The starting design was an 86-residue minibinder that lay against a helix and a neighboring strand of its target, a bacterial nucleotidyltransferase domain-containing protein. All structures here are models, and the changes in binding are estimates drawn from them that have not been tested by experiment.

Target sequence: MTFQEIKELSVKIIHEEFAAAGISIKQIILFGSQSRGDAGPDSDWDFLVCVKDELSFPDKAIISAKIQTLLAEKLISADVIIKSEAKLNEERDNVGFITYYALKDGIAV

Starting binder sequence: QEYRFEFTDPDGNRVVVVLRPDPETNTVEATVKVFDDGRLIGALTAIFPLNGDGKLIYVDYDRRFKSEEELNRYLRLLKSPVRQLQ

In silico complex, binder last:
């Protein structure tokens, strides 16, 4: 599969699983090596999914684990990190958080 | 403190996950148990860094998993939940 095909399939599966869980997505950001264009053949796909309201840990864990499992069946190694708008705003200027790098170098998808 | 979640994988198996963060060692212990119709068909214990990039430190598993590929699929599902414990 090409870069574009993997990206489109991953985004489709993310939308489908969030919709099935009844959770609205505000934005999906592709970040990390795939967004910078320096990915190797074994590089992960890093997605940050912005949602309106903070989710409980179990809800975040279930949906992210399920998406990873579905993508792994298609030989796609992906991380899905879920942040509320409030957490994004709180973290955006702190280099210690994934949010900083996702907002700096990420691509809206 | 422990965090527990479960879901049904695409094969219809029940997957039960428990995460135990340990701030003193800065690690997370993850256990995964996989059930087919109530019967345990595989289990693993993995250690990850707490507040890290989700890279595996250590894994121990029973040999009921059918292949390394199956084991790795259950290991990979832990990365995002572990990274979200922060």
């Amino acid at each position: 599969m090409t870069f574009q095909e993997i990206k489109e399939l991953s985004v489709k599966i993310i939308h489908e699983e969030f919709a099935a869980a009844g959770i609205s997505i505000k934005q999906i950001i592709l970040f990390g090596s795939q967004s910078r264009g320096d990915a190797g053949p074994d590089s992960d796909w890093d997605f940050l999914v912005c949602v309106k309201d903070e989710l409980s840990f179990p809800d975040k864990a279930i949906i992210s684990a399920k998406i990873q499992t579905l993508l792994a069946e298609k030989l796609i190694s992906a991380d899905v990190i879920i942040k509320s708008e409030a957490k994004l705003n709180e973290e955006r200027d702190n280099v210690g958080f994934i949010t900083y790098y996702a907002l700096k170098d990420g691509i809206a998808v | 403190q422990e965090y527990r979640f479960e879901f049904t994988d695409p094969d219809g198996n029940r997957v039960v996950v428990v995460l135990r963060p340990d701030p003193e060692t800065n690690t997370v212990e993850a256990t995964v148990k996989v059930f087919d119709d109530g019967r345990l068909i595989g289990a693993l214990t993995a250690i990850f860094p707490l507040n890290g990039d989700g890279k595996l430190i250590y894994v121990d598993y029973d040999r009921r998993f059918k292949s390394e590929e199956e084991l790795n699929r259950y290991l990979r599902l832990l990365k995002s939940p572990v990274r979200q414990l922060q």

The binder's sheet covered the target helix. Tyr3 and Leu19 rested on target Phe57, Phe5 on Ala61 and Ile62, and Phe7 on Ala65 and Lys66, while Pro10, in a loop, reached Thr69 and Glu73. The binder's own helix ran alongside. Its Leu77, Pro81 and Leu85 met target Ala65, Ala61 and Phe57, respectively, and its Ser80 and Gln84 hydrogen-bonded to both the target helix and the strand. Binder Lys79 formed a salt bridge with target Asp44, and binder Arg83 with Asp46 and Asp79. This design was the first template, the best sequence so far, from which each mutant was made and against which it was judged.

The first mutant, L19I with Q84E, had lower predicted affinity. Binder Gln84 had hydrogen-bonded to target Ser64 and the backbone of Ile82 while lying against Ile81. Glutamate would put a charge in this partly enclosed site, probably a greater disturbance than exchanging leucine for its isomer beside target Phe57. The mutant could not be placed reliably on the target, however, so its contacts were unknown.

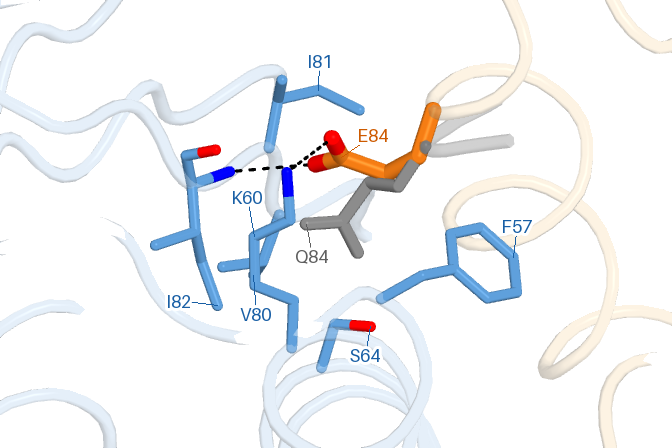
Q84E near target Ser64, Ile81 and Ile82, with the old side chain in gray, the new one in orange and target residues in blue. Dashes in these pictures mark polar contacts in a single prediction; the text goes by what most predictions agree on, which may be fewer bonds.

E6D with R76Q left predicted affinity essentially unchanged. Binder residue 6 only grazed target Ile62 in either form. Arg76 had made a hydrogen bond to target Gln68 through its backbone, whereas glutamine merely brushed Gln68 and Ser77. Neither original side chain appeared essential.

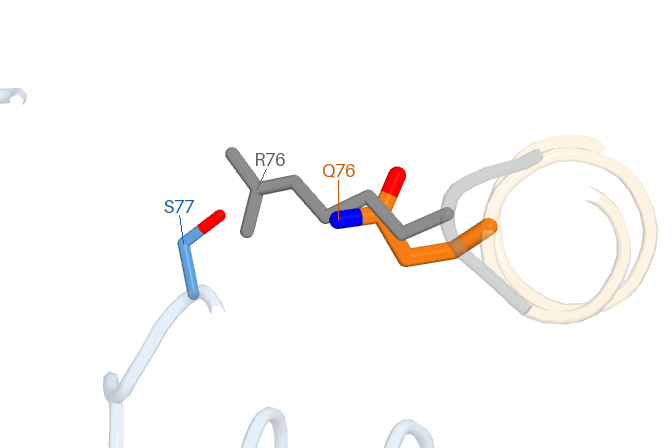
R76Q beside target Ser77.

Predicted affinity also held level with E69A and S80A. Binder residue 69 had no lasting contact with the target. Ala80 gave up the serine's hydrogen bonds to target Gln68, Asp79 and Val80 and settled against Ser64 and Ala65, while some neighboring contacts shifted. A hydroxyl must shed water to enter an interface, so its bonds may bring little net gain.

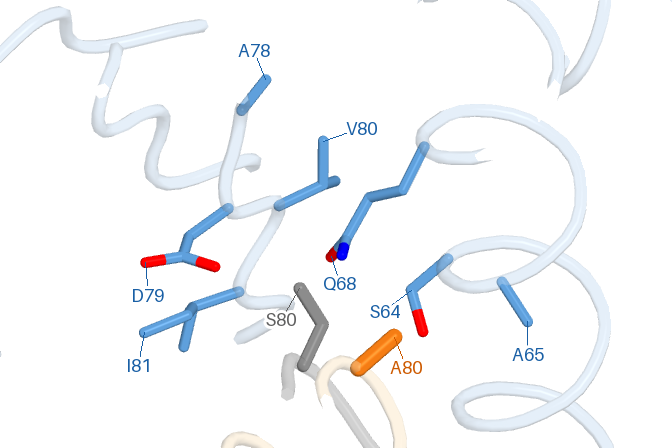
S80A among target Ser64, Ala65, Gln68, Asp79 and Val80.

Combining Y3L and F5Q lowered predicted affinity and left the binding position uncertain. The binder lost the rings that had covered target Phe57, Ala61 and Ile62. Smaller side chains, especially polar glutamine, would presumably shield this hydrophobic patch less well.

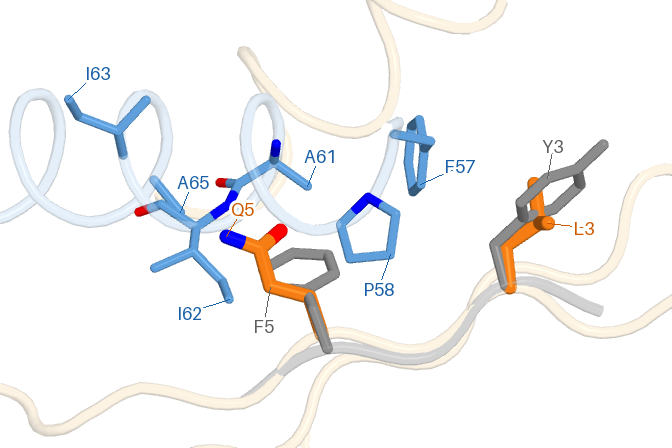
F5Q and Y3L near target Phe57, Ala61 and Ile62, with the mutant superimposed on the template's pose.

For F7Y with S80K, predicted affinity was much lower, and no dependable complex emerged. Tyrosine retained the ring that had lain on target Ala65 and Lys66. Lysine, in contrast, brought a long, charged chain into the narrow space that binder Ser80 had occupied between target Gln68 and Val80, making crowding there the likelier cause.

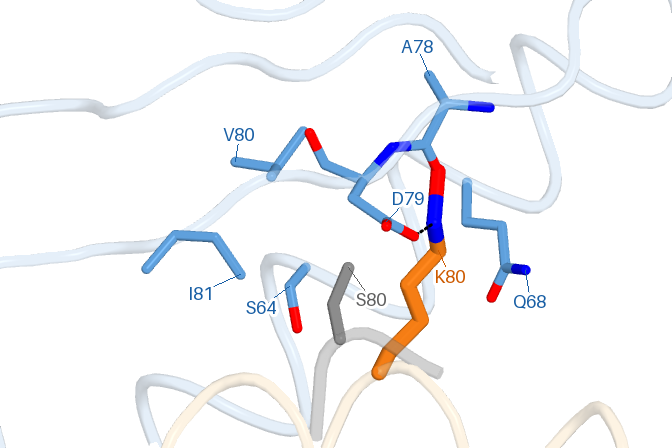
S80K near target Gln68, Asp79 and Val80.

The triple mutant E6K, Q84F and L85E also had much lower predicted affinity, with no settled binding position. Binder residue 6 was peripheral, but Glu85 replaced a hydrophobic partner of target Phe57 with a charge, and Phe84 put a rigid ring where a flexible chain had fitted beside target Ser64 and Ile81. Either could have been responsible.

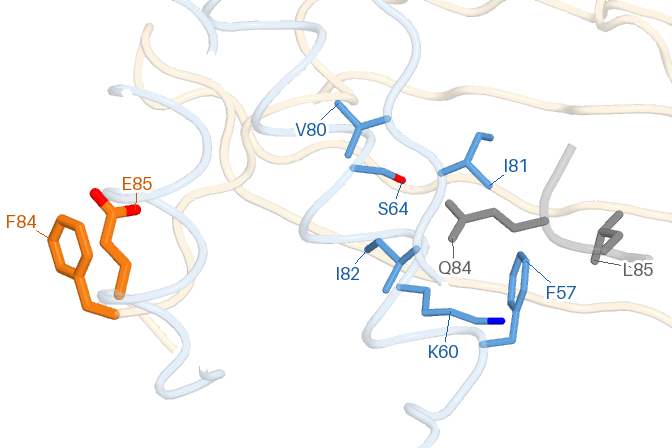
Q84F and L85E near target Phe57, Ser64 and Ile81, with the mutant overlaid on the template's pose.

E6I with P81K sharply lowered predicted affinity and gave no trustworthy model of the complex. Binder Glu6 had hardly met the target, whereas Pro81 sat directly on target Ala61. That nonpolar surface would offer a lysine nothing to offset its charge.

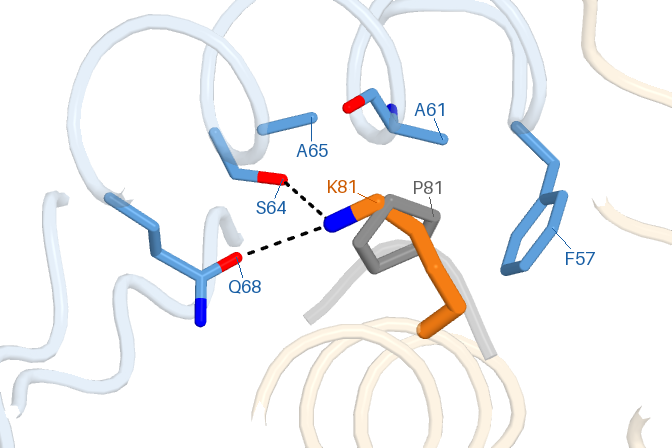
P81K near target Phe57, Ala61 and Ala65.

With F5W, F7I and L78P, predicted affinity was far lower and the docking unresolved. The mutations enlarged the binder's ring over target Ala61 and Ile62 and removed the one over Ala65 and Lys66. Binder Leu78 had only skimmed target Gln68, but proline lacks a backbone NH and may have distorted the helix.

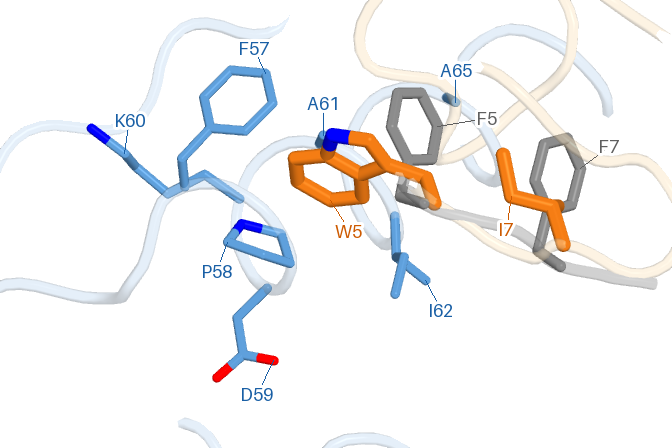
F5W and F7I near target Ala61, Ile62 and Ala65, with the mutant laid over the template's pose.

The mutant carrying E69K, L77N and K79G had lower predicted affinity and could not be positioned with confidence. Binder residue 69 lay off the interface, but Asn77 put a polar group where leucine had covered target Ala65. Gly79 removed the charge that had paired with target Asp44, and glycine also tends to loosen helices.

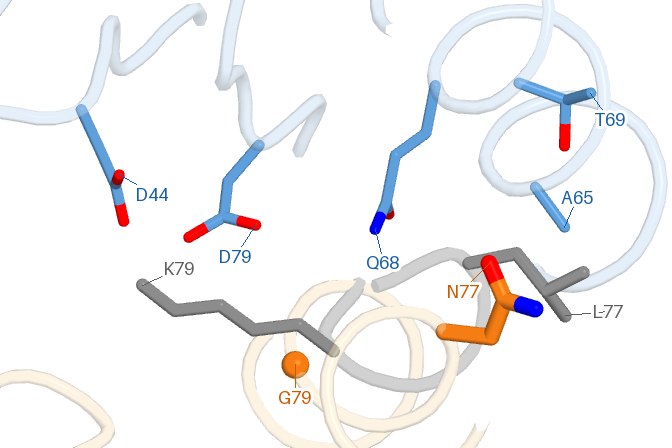
K79G and L77N near target Asp44, Ala65 and Asp79.

F7Y, K79R and Q84M together gave much higher predicted affinity. Binder Arg79 formed salt bridges with both Asp44 and Asp79 of the target, where lysine had paired with Asp44 alone; a broad guanidinium group is well suited to spanning carboxylates. Met84 exchanged glutamine's hydrogen bonds for nonpolar contact with target Lys60, Ile81 and Ile82, suggesting that this site suited a flexible hydrophobic chain. Binder Tyr7 stayed on target Ala65, and Arg76 gained bonds to target Ser77, Ala78 and Asp79. The credit could not be divided, although the result supported the suspicion that S80K had caused the earlier loss with F7Y. This mutant became the template.

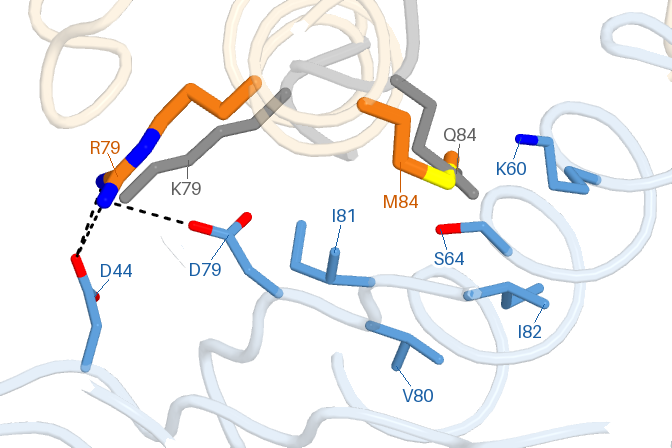
Q84M and K79R with target Asp44, Lys60, Asp79, Ile81 and Ile82.

Adding L77I and P81M raised predicted affinity again. In the template, binder Leu77 lay on target Gln68, and isoleucine covered Ala65 as well. Met81 kept the proline's contact with target Ala61, though not with Phe57, and may have made the binder's helix more regular. Binder Tyr7 now reached target Ile62 and Lys66, and Pro10 reached Lys66, while Arg76 lost its recently gained bonds. Closer packing along the target helix seemed to outweigh that loss, and both mutations were carried forward.

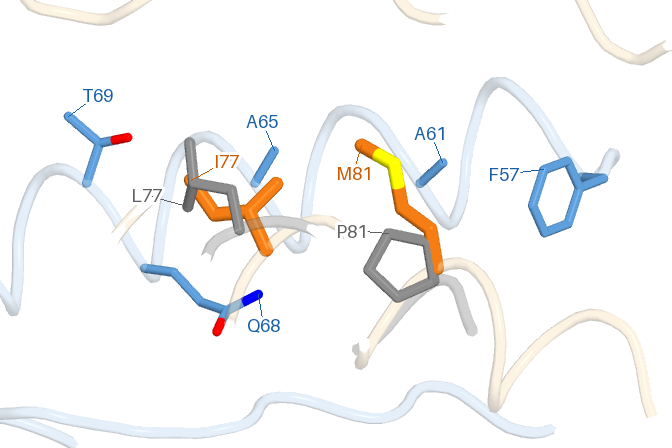
L77I and P81M beside target Phe57, Ala61, Ala65 and Gln68.

Predicted affinity was much lower for I77L, R83K and M84Q. Binder Gln84 recovered hydrogen bonds to target Ser64 and the strand backbone, and Lys83 paired with target Asp46 as well as Asp79. Yet Leu77 only grazed target Ala65 and Gln68, binder Phe5 left Ile62, and Tyr7 left Ala65 and Lys66. The added polar bonds apparently could not replace the lost packing.

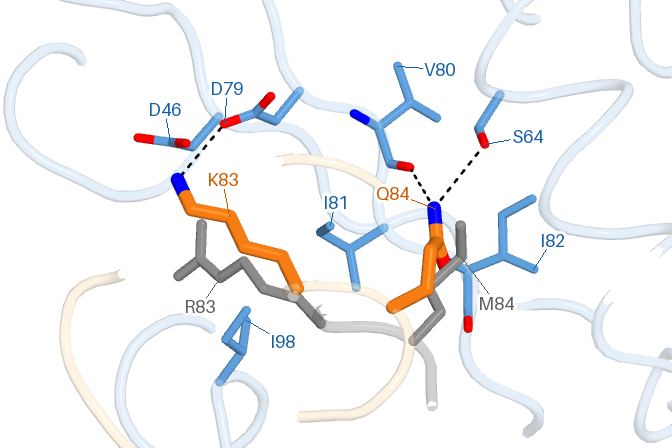
M84Q and R83K near target Asp46, Ser64, Asp79, Ile81 and Ile82.

D9S with S80A produced higher predicted affinity and became the new template. Binder Ser9 lightly touched target Thr69, where aspartate had made no lasting contact. Ala80 lost the hydrogen bond to target Gln68 and sat loosely among Ser64, Gln68, Val80 and Ile81, while the backbone of binder Arg76 bonded to Gln68. These small changes did not clearly explain the gain. Since S80A had earlier been part of a neutral pair, the benefit may have come from D9S or depended on the intervening mutations.

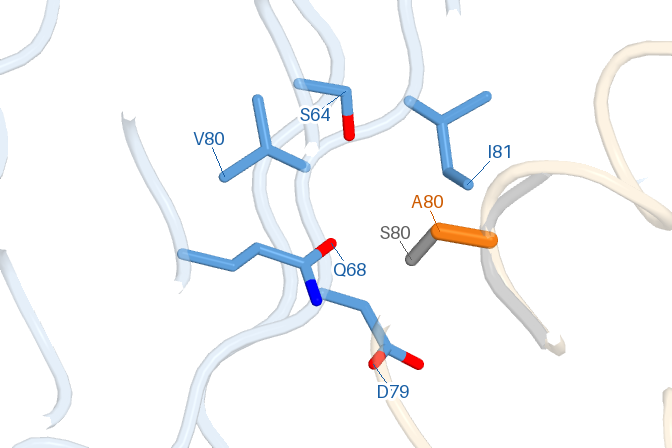
S80A among target Ser64, Gln68, Val80 and Ile81.

L19I with R76V made little difference to predicted affinity, so the template stood. Binder Ile19 still met target Phe57, which pointed to Q84E as the likely cause of the first mutant's loss. Val76 kept the backbone bond to target Gln68 but lost the salt bridge to Asp44 and the contacts with Ser77 and Ala78 that arginine made in this template. These were evidently dispensable.

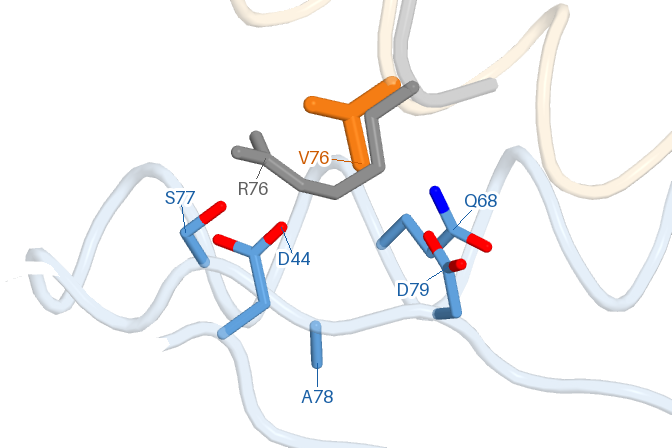
R76V near target Asp44, Gln68, Ser77 and Ala78.

The mutations Y7Q and M81S lowered predicted affinity greatly. Binder Tyr7 had spread across target Ile62, Ala65 and Lys66, but glutamine scarcely reached the latter two. Ser81 touched target Phe57 instead of Ala61, and binder Pro10 lost Lys66 and Leu70. Despite some new contacts from binder Phe5 and Met84, the smaller, polar side chains probably left the target helix poorly covered.

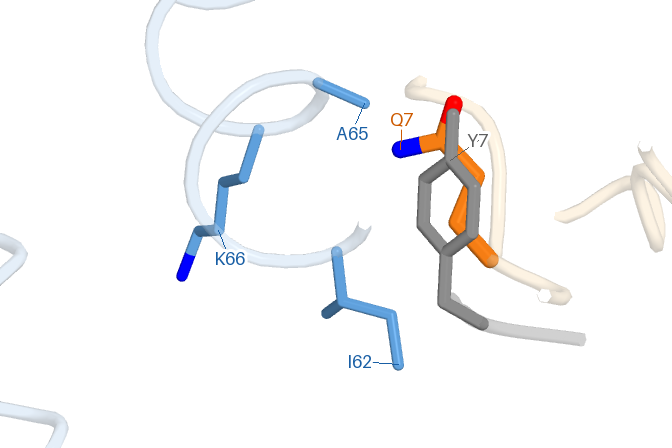
Y7Q beside target Ile62, Ala65 and Lys66.

R76E, R83N and L85Y likewise gave far lower predicted affinity. Binder Glu76 brought a negative charge close to target Asp44 and Asp79, Asn83 could not maintain arginine's salt bridge to Asp79, and binder Arg79 lost its bridges too. Tyr85 remained on target Phe57. Because neutral residues had been tolerated at binder position 76, repulsion there and the wider loss of charge pairing were the likely explanation.

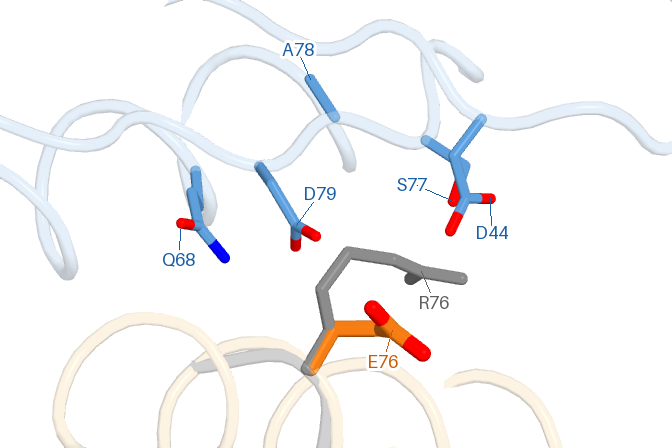
R76E near target Asp44 and Asp79.

Predicted affinity was about the same with I47L and L50Q, which were not retained. These binder positions, in a strand and a loop, made no persistent contact with the target before or after mutation.

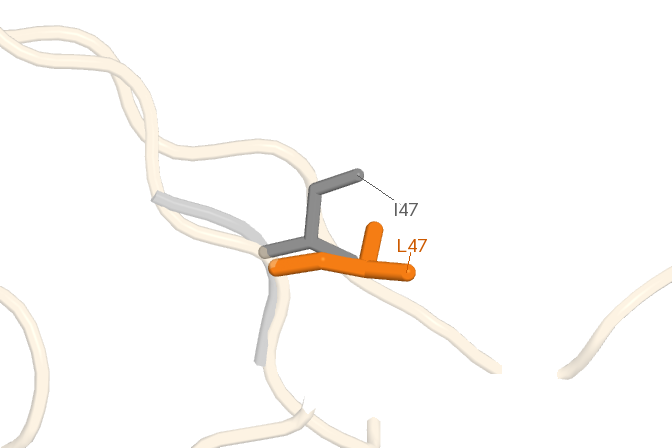
I47L, with no target residue near enough to be shown.

Y3F with L19V left predicted affinity similar, and the template was kept. Both binder residues still rested on target Phe57, suggesting that neither the tyrosine hydroxyl nor the full length of leucine was needed.

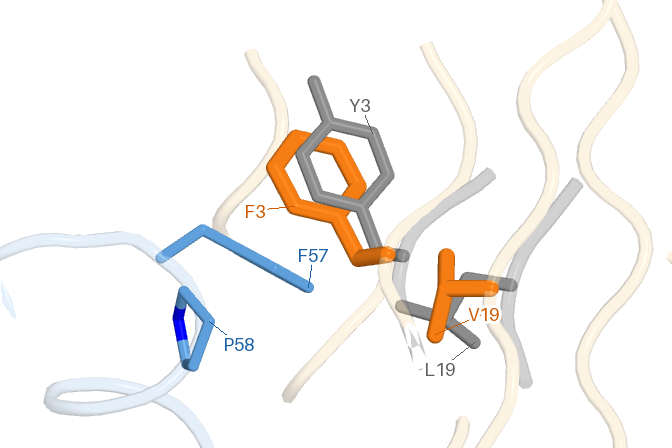
Y3F and L19V beside target Phe57 and Pro58.

The best design overall therefore carried F7Y, D9S, L77I, K79R, S80A, P81M and Q84M. Its predicted affinity was much higher than that of the starting design, and its interface was modeled with confidence.

Final binder sequence: QEYRFEYTSPDGNRVVVVLRPDPETNTVEATVKVFDDGRLIGALTAIFPLNGDGKLIYVDYDRRFKSEEELNRYLRILRAMVRMLQ

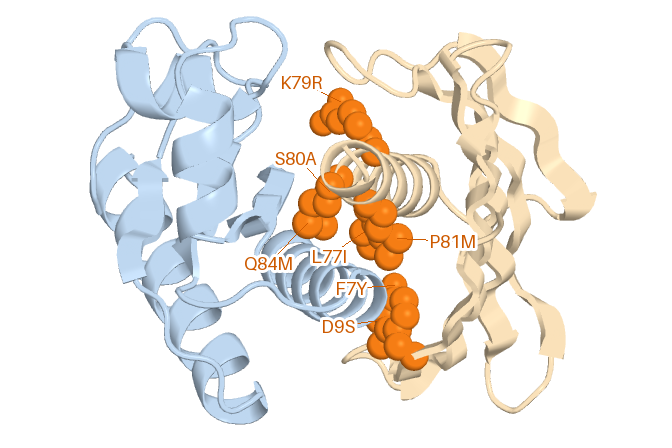
The whole final complex, with the target in pale blue, the binder in pale orange and side chains that differ from the start as orange spheres.

The predictions favored a binder that covered the target helix from Phe57 to Leu70 with nonpolar surface. Aromatic rings at binder positions 5 and 7, isoleucine at 77 and methionine at 81 supplied much of it, with hydrophobic residues at 3, 19 and 85 surrounding target Phe57. Position 80 suited a small side chain such as alanine, and position 84 a flexible methionine against target Lys60, Ile81 and Ile82. Arginines at binder positions 79 and 83 complemented the acidic patch of target Asp44 and Asp79, whereas position 76 also accepted neutral residues.

Most mutations were assessed in combination, but the predictions consistently disfavored mutants that put polar or charged residues in place of the binder's main hydrophobic contacts. They also argued against a long side chain at binder position 80, glutamate or a rigid ring at 84, proline at 78, and negative charge facing the target's aspartates. On this target, close nonpolar packing bordered by complementary charge was predicted to serve better than additional hydrogen bonds.